# Design review: an antibody Fv against molybdopterin synthase sulfur carrier subunit

The target is the molybdopterin synthase sulfur carrier subunit from the Terrabacteria group.

Target sequence: MATIRIPTPMRRYTNGERLITVTAGTLAAAIADLDRRFPGVRERLLDGEGQLHRFVSVFVGEEDVRLLQGLETPVDEQTEISIIPAMAGGGH

Starting Fv, numbered sequentially along each chain: VH: EVQLVESGGGLVQPGGSLRLSCAASGFSISRYAMHWVRQAPGKGLEWVASISGGGSITYYADSVKGRFTISADTSKNTAYLQMNSLRAEDTAVYYCARYSLRRRRGVVIMGAYWGQGTLVTVSS VL: DIQMTQSPSSLSASVGDRVTITCRASQDILNRLAWYQQKPGKAPKLLIYSATSLASGVPSRFSGSRSGTDFTLTISSLQPEDFATYYCQQFGDSGYIHTFGQGTKVEIK

Predicted structure:
């Protein structure tokens, strides 16, 4: 089982939970498992074409998946996944 | 101590093929994405291709799609760029690079490492 | 595909001048942009990442900023070693392509 760290702005979609244990495998599988338990969370992470929203950064361990394998990035047991959303009104 | 060394450049006729190598040391290429970036003489940098750590996902610039193949051999810790159907506009210095964005204790740091390049000249 | 429009293509400046270089992204890339310095015959060197963060070992006279899709590299007081060509590179494309700007050559006046 891997762990997803839920950022404060998204905790309304996970019933206040900060850490959610999910299926290991790929990042895509982890997101699917998260959405199965908290319906609606997928739409906060993925766009209508099934890719990561540009306003979301995801780190598997310490590395940004946009510079790895994206949604196909391997997620092992004991791996921590961190979700870092951008706030509306970005820029300085 | 991260080091990248490109090789395999040279003179080739249009329509020909070359394979470039990027030998890595100080890290395992199985854990990092690897990239090829080229620079034509007197021109700017152009991203060419990327391969994910583990080698299962590849990305290409439109200008090389269908002609170039990026690959990796983790047992040799070496990335490759197979270049087929070469054209005069492919003449460039080819760099391999490792760049990644890491987050640790809320701090984001980019690492970027480049080789010194290998020259490919496509000329009749 | 995301295009990066970098300007100017070249500029002339004197030691001590404030130099400003811009890149504009064709789509919103948030802060997913880096700046590089390249000297003749050498590989690029990372200066700025995440639009505003100074890379390790880079002098504090270099800074980066973002306003929407407009990105700026500033050299607050140009030094002799800063005469080089500068490039931006974006990492925000959903297709994971990594486009560079066309470059800005900074020359001694």
């Amino acid at each position: 089982m891997a762990t997803i760290r839920i950022p404060t702005p998204m905790r309304r979609y996970t019933n206040g939970e900060r850490l959610i244990t999910v299926t290991a495998g790929t990042l895509a599988a982890a997101i699917a498992d998260l959405d199965r338990r908290f319906p609606g969370v997928r739409e906060r992470l993925l766009d209508g074409e099934g890719q990561l929203h540009r306003f979301v950064s995801v780190f598997v361990g310490e590395e940004d998946v946009r510079l790895l394998q994206g949604l196909e990035t391997p997620v092992d047991e004991q791996t921590e996944i961190s979700i870092i959303p951008a706030m509306a009104g970005g820029g300085h | 101590e991260v080091q990248l060394v490109e090789s395999g450049g040279g003179l080739v006729q249009p329509g020909g093929s070359l394979r470039l190598s990027c030998a890595a040391s100080g890290f395992s290429i199985s854990r990092y994405a690897m990239h090829w970036v080229r620079q034509a003489p007197g021109k700017g940098l152009e991203w060419v291709a990327s391969i994910s750590g583990g080698g299962s996902i590849t990305y290409y610039a439109d200008s090389v799609k269908g002609r170039f193949t990026i690959s990796a051999d983790t047992s040799k810790n070496t990335a490759y760029l197979q270049m087929n159907s070469l054209r005069a506009e492919d003449t460039a210095v080819y760099y391999c690079a490792r760049y990644s964005l890491r987050r640790r204790r809320g701090v984001v740091i980019m690492g970027a490492y480049w080789g010194q390049g290998t020259l490919v000249t496509v000329s009749s | 595909d995301i295009q990066m429009t970098q300007s100017p293509s070249s500029l002339s400046a004197s030691v001590g001048d404030r130099v400003t270089i811009t890149c504009r992204a064709s789509q919103d890339i948030l802060n997913r942009l880096a700046w590089y310095q390249q000297k003749p015959g050498k590989a690029p060197k990372l200066l700025i990442y995440s639009a505003t963060s100074l890379a390790s070992g880079v002098p504090s006279r270099f800074s980066g900023s973002r306003s929407g899709t407009d990105f700026t590299l500033t050299i607050s007081s140009l030094q002799p070693e800063d005469f080089a060509t500068y490039y931006c590179q974006q990492f925000g494309d959903s297709g994971y392509i990594h486009t560079f700007g066309q470059g800005t050559k900074v020359e001694i006046k």

Every structure and effect on binding described here comes from computation, and none has been measured.

## Around target Glu63 and Arg66

Step 1 combines heavy R31Q and Y99G with light Y96R, and computed binding goes down. In the starting design, light Tyr96 rests against target Arg66 and Gly70, while heavy Arg31 and Tyr99 only graze the target. An arginine beside Arg66 could be repelled, but the variant cannot be placed reliably, so this is an inference. The start remains the incumbent, the design on which the next step builds.

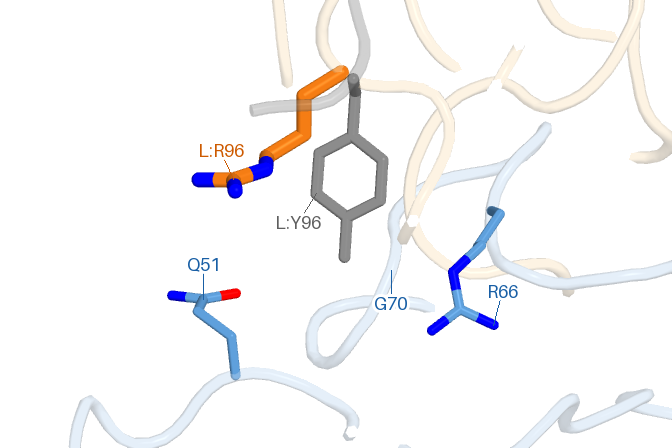
Light Y96R overlaid on the earlier pose, with the old side chain gray, the new one orange, and target Gln51, Arg66 and Gly70 blue. Throughout, dashed lines are the polar contacts of just the one model drawn; the text follows the consensus of the predictions, so the two can differ.

Step 2, heavy R31K, Y32F and R103S with light Y96E, is predicted to be damaging and is dropped. Its binding geometry is uncertain. Serine is probably too short to reproduce the packing of heavy Arg103 on target Phe59 and Ile84, and any attraction between the new glutamate and target Arg66 fails to rescue the set.

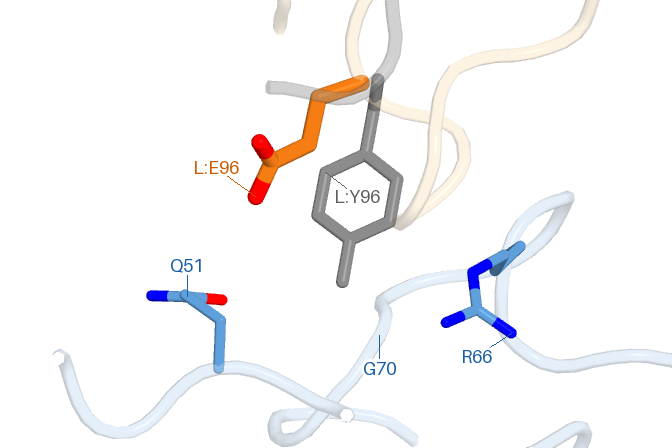
Light Y96E on the earlier pose, near target Gln51, Arg66 and Gly70.

In step 3, heavy G54Q with light R32Q, S94V and Y96Q is expected to reduce affinity, so the incumbent stays. Light Arg32 sits close to the like charge of target Arg66, yet it hydrogen-bonds to target Ser57 and the backbone of Arg54 and Val56. Glutamine would relieve the repulsion but might not reach those partners. No dependable model is available to check this.

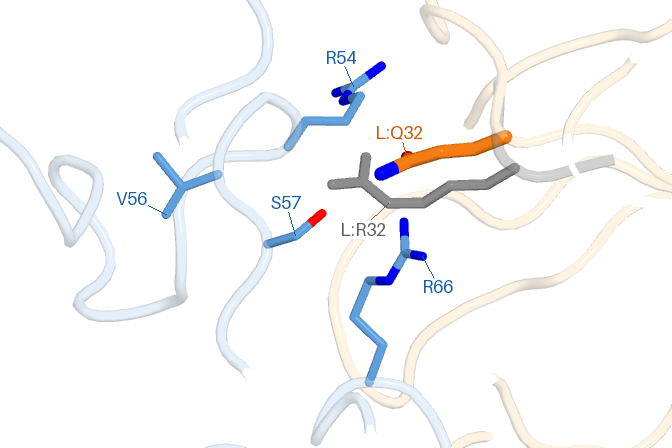
Light R32Q with target Arg54, Val56, Ser57 and Arg66.

## Heavy CDR2 and the light-chain edge

Step 4 introduces heavy S52D, G54R and R102D; computed binding falls and the set is discarded. In the incumbent, heavy Ser52 touches target Gln69, and heavy Arg102 forms salt bridges with target Glu62 and Glu63. The new contacts are unresolved, but an aspartate facing those glutamates would plausibly turn attraction into repulsion.

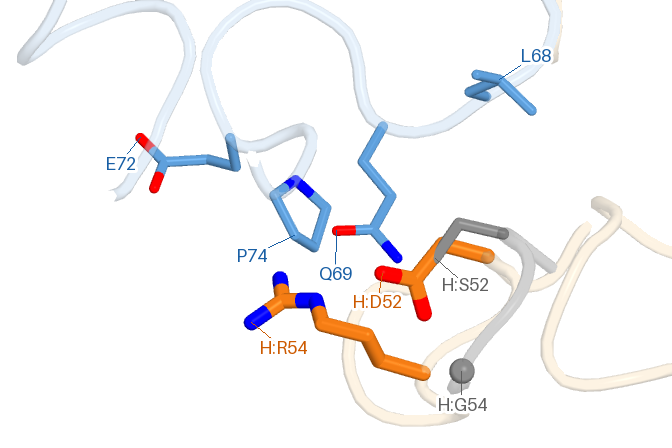
Heavy S52D and G54R on the earlier pose, with target Leu68, Gln69, Glu72 and Pro74.

Step 5 pairs heavy Y59F with light L30M and is predicted to be advantageous. Heavy Tyr59 has no consistent contact, whereas phenylalanine, lacking the hydroxyl, settles against target Gln69. The longer, flexible light Met30 keeps leucine's contact with target Phe55 and also reaches Arg54. Either gain in packing could be responsible, and both replacements enter the incumbent.

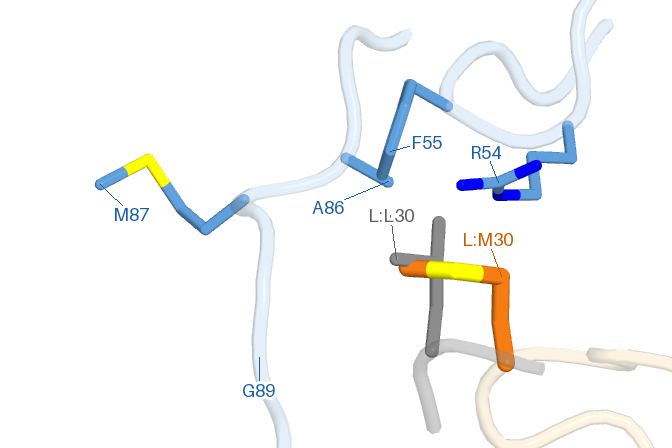
Light L30M among target Arg54, Phe55, Ala86, Met87 and Gly89.

## The CDR3 loops and heavy CDR1

Step 6 makes heavy S56W and L101P with light Y96F, and computed binding drops sharply. Heavy Leu101 shares a backbone hydrogen bond with target Asp64 and packs against Asp64 and Leu67. Proline has no amide hydrogen and restricts the backbone, so it may disrupt this pairing. The variant has no trustworthy placement and is not kept.

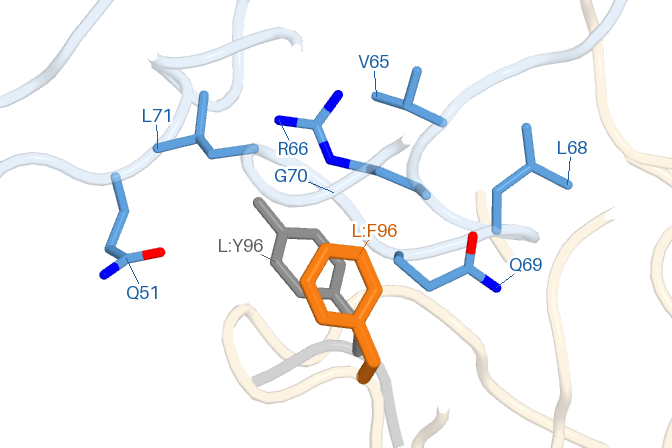
Light Y96F on the earlier pose, with target residues including Arg66, Gln69 and Gly70.

Step 7, heavy F59W and R103P, is predicted to be severely damaging, leaving the incumbent unchanged. Besides lying on target Phe59 and Ile84, heavy Arg103 pairs its backbone with that of target Glu62. Proline could compromise both roles, while tryptophan might crowd target Gln69. Neither idea can be confirmed, since the complex is poorly defined.

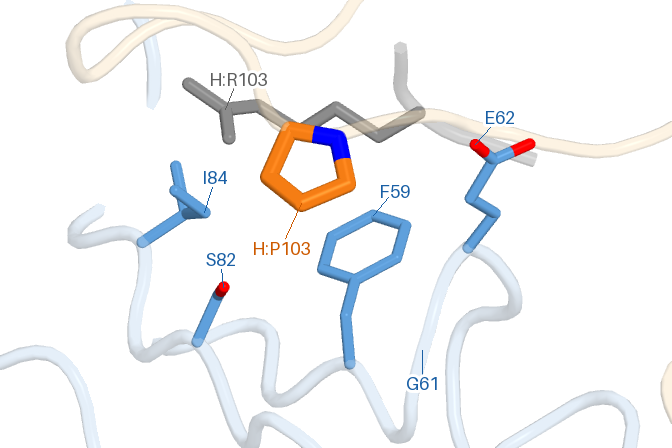
Heavy R103P with target Phe59, Gly61, Glu62, Ser82 and Ile84.

In step 8, heavy Y32F, I51N and S100D with light S94D are expected to reduce affinity greatly and are set aside. Heavy Ser100 lies at the margin of target Glu63, where an aspartate could be repelled, and light Ser94 contacts target Gln51. Asparagine at heavy 51 might also weaken the domain's own hydrophobic packing. The resulting contacts are unknown.

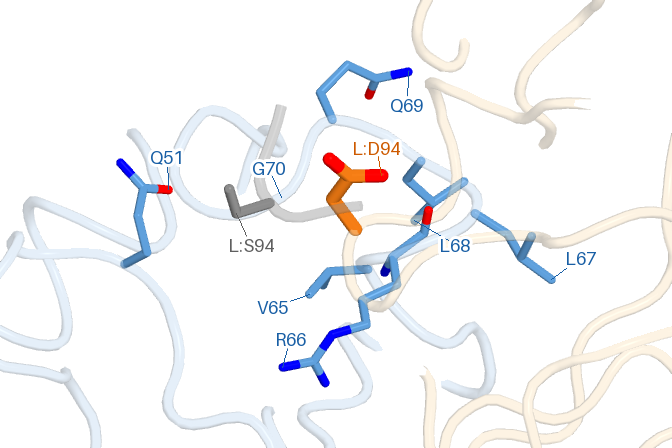
Light S94D on the earlier pose, with target Gln51 and Val65 through Gly70.

Step 9 joins heavy R103N to light Y96F, and computed binding goes far down. No clear binding mode emerges, and the incumbent holds. Phenylalanine preserves the ring that light Tyr96 lays against target Arg66, Gln69 and Gly70. The short, polar asparagine is the more drastic change and seems a poor cover for target Phe59 and Ile84.

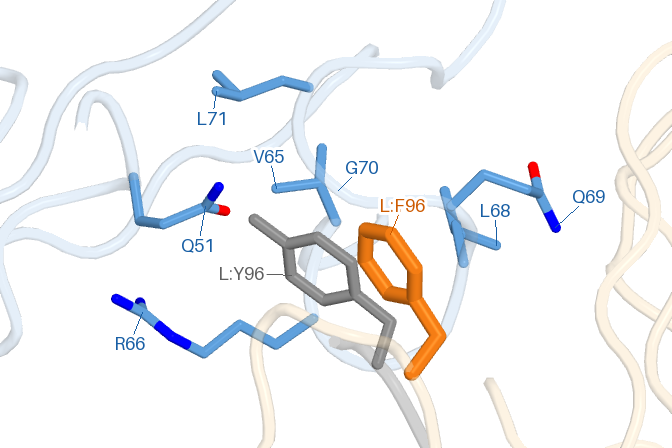
Light Y96F superposed on the earlier pose, near target Gln51, Arg66, Gln69 and Gly70.

Step 10, light S94D and H98Q, is predicted to be strongly damaging and is rejected. Light His98 hydrogen-bonds to the backbone of target Arg66 and leans on Leu67, while light Ser94 meets target Gln51. Glutamine may not reproduce the ring's geometry, and aspartate adds a charge that is costly to shield from water. The model is too uncertain to show either effect.

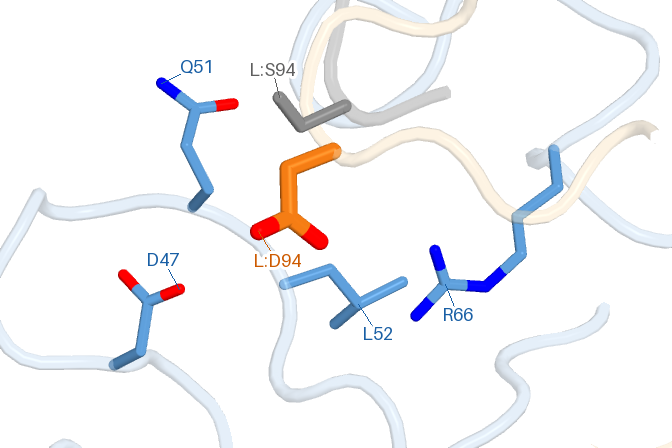
Light S94D with target Asp47, Gln51, Leu52 and Arg66.

Step 11 combines heavy I29L and Y32F with light Y96F and is expected to enhance affinity greatly, giving a new incumbent. Where heavy Tyr32 only brushes target Glu63, Phe32 packs against both Glu63 and Leu68. Light Phe96 keeps target Arg66 but exchanges Gln69 and Gly70 for Leu67 and Leu68. Heavy 29 has no persistent target contact in either form.

New backbone hydrogen bonds join heavy Ala33 to target Leu67 and heavy Gly53 to target Leu68. Meanwhile heavy Ser52, heavy Leu101 and light Ser94 lose their packing on target Gln69, Leu67 and Gln51, respectively. Removing the hydroxyls may let the target's leucines seat more closely between the chains. Both phenylalanine replacements also occur in rejected sets, which shows how little a failed combination says about each member.

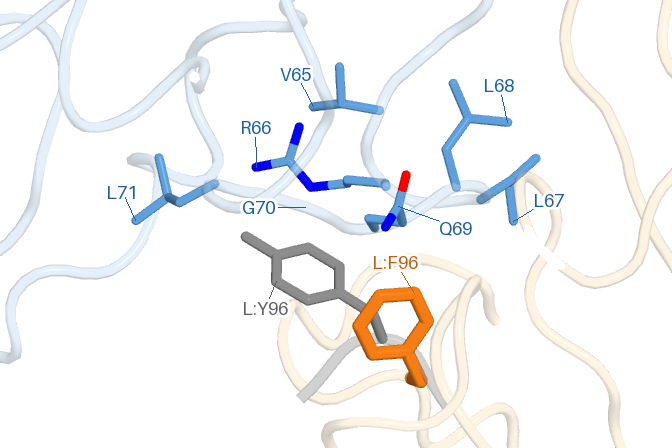
Light Y96F beside the target segment from Val65 to Leu71.

## The CDR1 loops and the target's Leu67–Leu68 segment

With heavy R31K and light R32T in step 12, computed binding falls steeply, and neither is retained. Heavy Arg31 only skims target Glu63, Leu68 and Gln69, whereas light Arg32 still hydrogen-bonds to target Arg54, Val56 and Ser57. Although the variant's orientation is unsettled, threonine is probably too short to maintain that network, consistent with step 3.

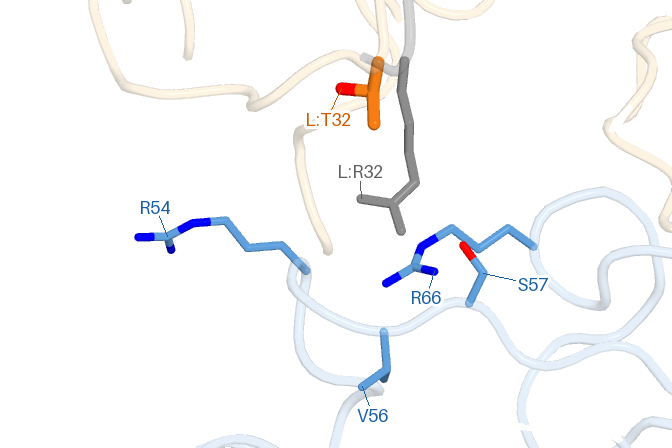
Light R32T on the earlier pose, with target Arg54, Val56, Ser57 and Arg66.

Step 13 makes heavy F32Y and S52G with light M30L and F96Y, a set predicted to be highly damaging. It restores hydroxyls to the rings that now lie against target Leu68, where polar groups may fit badly. It also replaces light Met30, currently touching target Phe55 and Ala86. The new arrangement cannot be determined, and the incumbent stands.

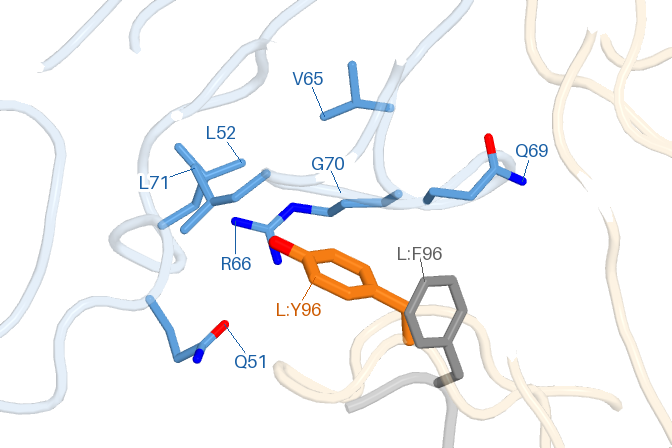
Light F96Y with target residues including Gln51, Arg66, Gln69 and Gly70.

In step 14, heavy G53T with light D28Y and F96V is expected to reduce affinity substantially and is not adopted. Heavy Thr53 loses glycine's backbone bond to target Leu68 and only just reaches Pro74. Light Val96 has no stable contact in place of phenylalanine's packing, and light 28 shifts from target Arg54 to Phe55.

Heavy Ala33 also loses its backbone bond to target Leu67, and heavy Phe32 leaves target Leu68. New packing, of heavy Ala33 on target Leu68 and heavy Ser52 on target Gln69 and Pro74, does not compensate. This suggests that the backbone pairing matters more than the contacts that replace it.

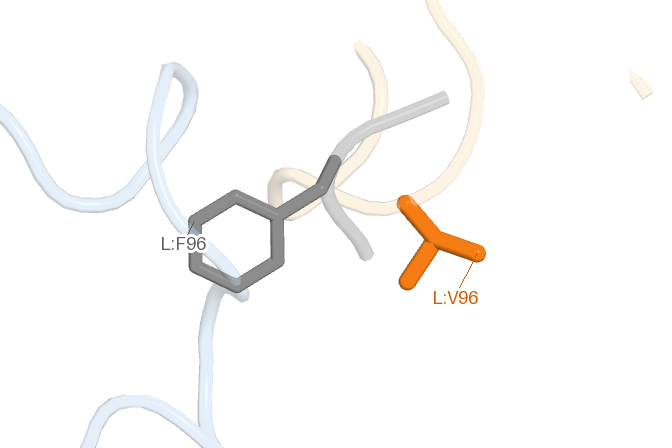
Light F96V with the old binder laid onto the new pose and no target residue near enough to draw.

## Heavy CDR3 and light CDR1

Step 15 introduces heavy F32Y, A33P and R102I, and computed binding goes down markedly. The incumbent is kept, and the variant yields no reliable structure. Proline could break the backbone bond from heavy 33 to target Leu67, while isoleucine removes a positive charge beside target Glu62 and Glu63. Tyrosine may again fit poorly against target Leu68.

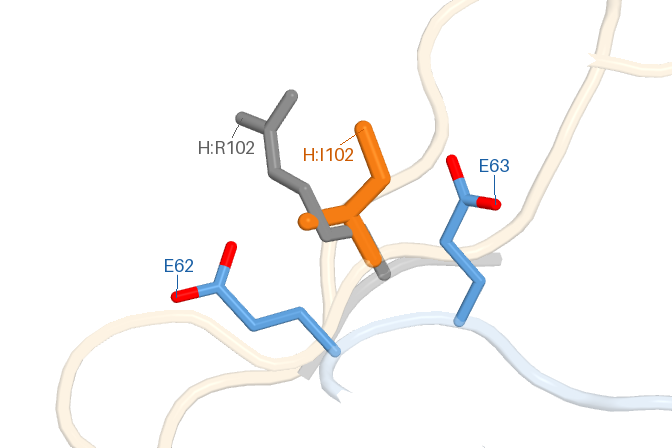
Heavy R102I with target Glu62 and Glu63.

Step 16, heavy G53P, I57V and L101Y, is predicted to be very damaging and goes no further. Heavy Ile57 is peripheral, but heavy Gly53 and Leu101 make backbone bonds to target Leu68 and Asp64, respectively. A rigid proline or a bulky tyrosine could pull these out of alignment, though the variant's contacts remain undefined.

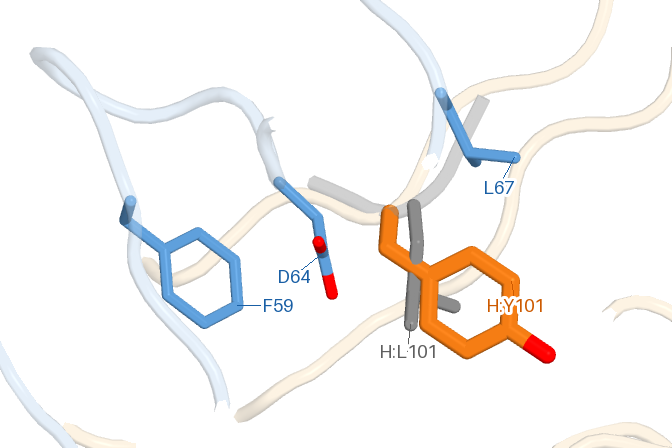
Heavy L101Y with target Phe59, Asp64 and Leu67.

Step 17 combines heavy R98L and R103Y with light M30L and F96L; computed binding goes up, and this becomes the incumbent. Heavy Tyr103 keeps the backbone bond to target Glu62 and the packing on Phe59 and Ile84, and adds Ser82. A ring with a polar tip plausibly suits this largely hydrophobic strand surface. Light Leu30 retains target Phe55 and trades Ala86 for Arg54.

Light Leu96 gives up phenylalanine's packing and merely grazes target Arg66, while heavy 98 has no regular target contact before or after. Elsewhere, heavy Arg31 gains a hydrogen bond to the backbone of target Val60 and packs against Glu63 and Leu68. The improvement cannot be assigned to any one replacement.

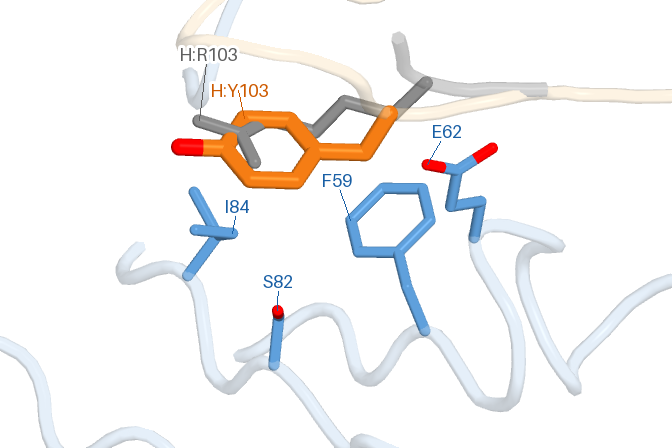
Heavy R103Y with target Phe59, Glu62, Ser82 and Ile84.

Step 18, heavy G106R with light D28S and T52W, is expected to reduce affinity sharply and is discarded. Light Asp28 packs against target Arg54 and forms a salt bridge that serine cannot supply. Heavy Gly106 and light Thr52 make no lasting contact, and the variant has no credible placement, so contacts do not explain their part.

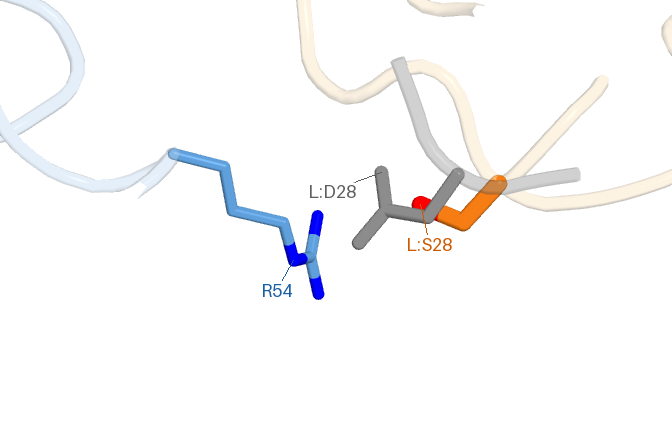
Light D28S on the earlier pose, beside target Arg54.

## The whole interface

The best design is the incumbent from step 17, with a confidently modelled interface and computed binding far above the start. It carries heavy I29L, Y32F, Y59F, R98L and R103Y, plus light Y96L; light 30 has returned to leucine.

Final Fv: VH: EVQLVESGGGLVQPGGSLRLSCAASGFSLSRFAMHWVRQAPGKGLEWVASISGGGSITFYADSVKGRFTISADTSKNTAYLQMNSLRAEDTAVYYCALYSLRYRRGVVIMGAYWGQGTLVTVSS VL: DIQMTQSPSSLSASVGDRVTITCRASQDILNRLAWYQQKPGKAPKLLIYSATSLASGVPSRFSGSRSGTDFTLTISSLQPEDFATYYCQQFGDSGLIHTFGQGTKVEIK

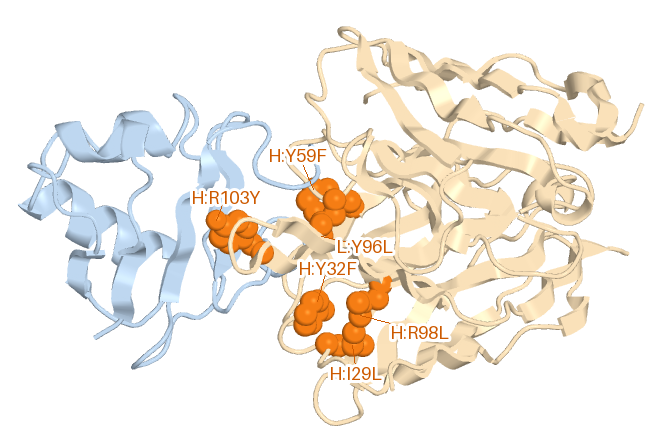
The final complex, with the target pale blue, the binder pale orange and side chains that differ from the start as orange spheres.

## What this target wants from a binder

Every step changes more than one residue, so preferences at single positions are inferences. The predictions favor backbone pairing along the target loop from Glu62 to Leu68: heavy 103 with Glu62, heavy 101 with Asp64, heavy 33 with Leu67 and heavy 53 with Leu68. They support keeping heavy Ala33, Gly53 and Leu101.

Around this pairing they favor nonpolar packing. Heavy Phe32 covers target Leu68, heavy Tyr99 and light Phe91 meet target Leu67, and a large side chain at heavy 103, tyrosine in the best design, covers target Phe59 and Ile84. Leucine or methionine at light 30 serves target Phe55. Phenylalanine and leucine at light 96 each appear in an improved design, so a ring there seems dispensable.

The favored polar contacts set heavy Arg102 and Arg104 against target Glu63 and Glu62, and light Asp28 against target Arg54. Long hydrogen-bond donors also appear useful, with light Arg32 reaching target Arg54 and Ser57, and heavy Arg31 reaching target Val60.

The predictions disfavor sets that put proline at a backbone-pairing position, aspartate at heavy 100 or 102 near the target's glutamates, or a shorter polar residue at light 32 or heavy 103. Once the target's leucines are engaged, they also argue against returning to tyrosine at heavy 32 or light 96.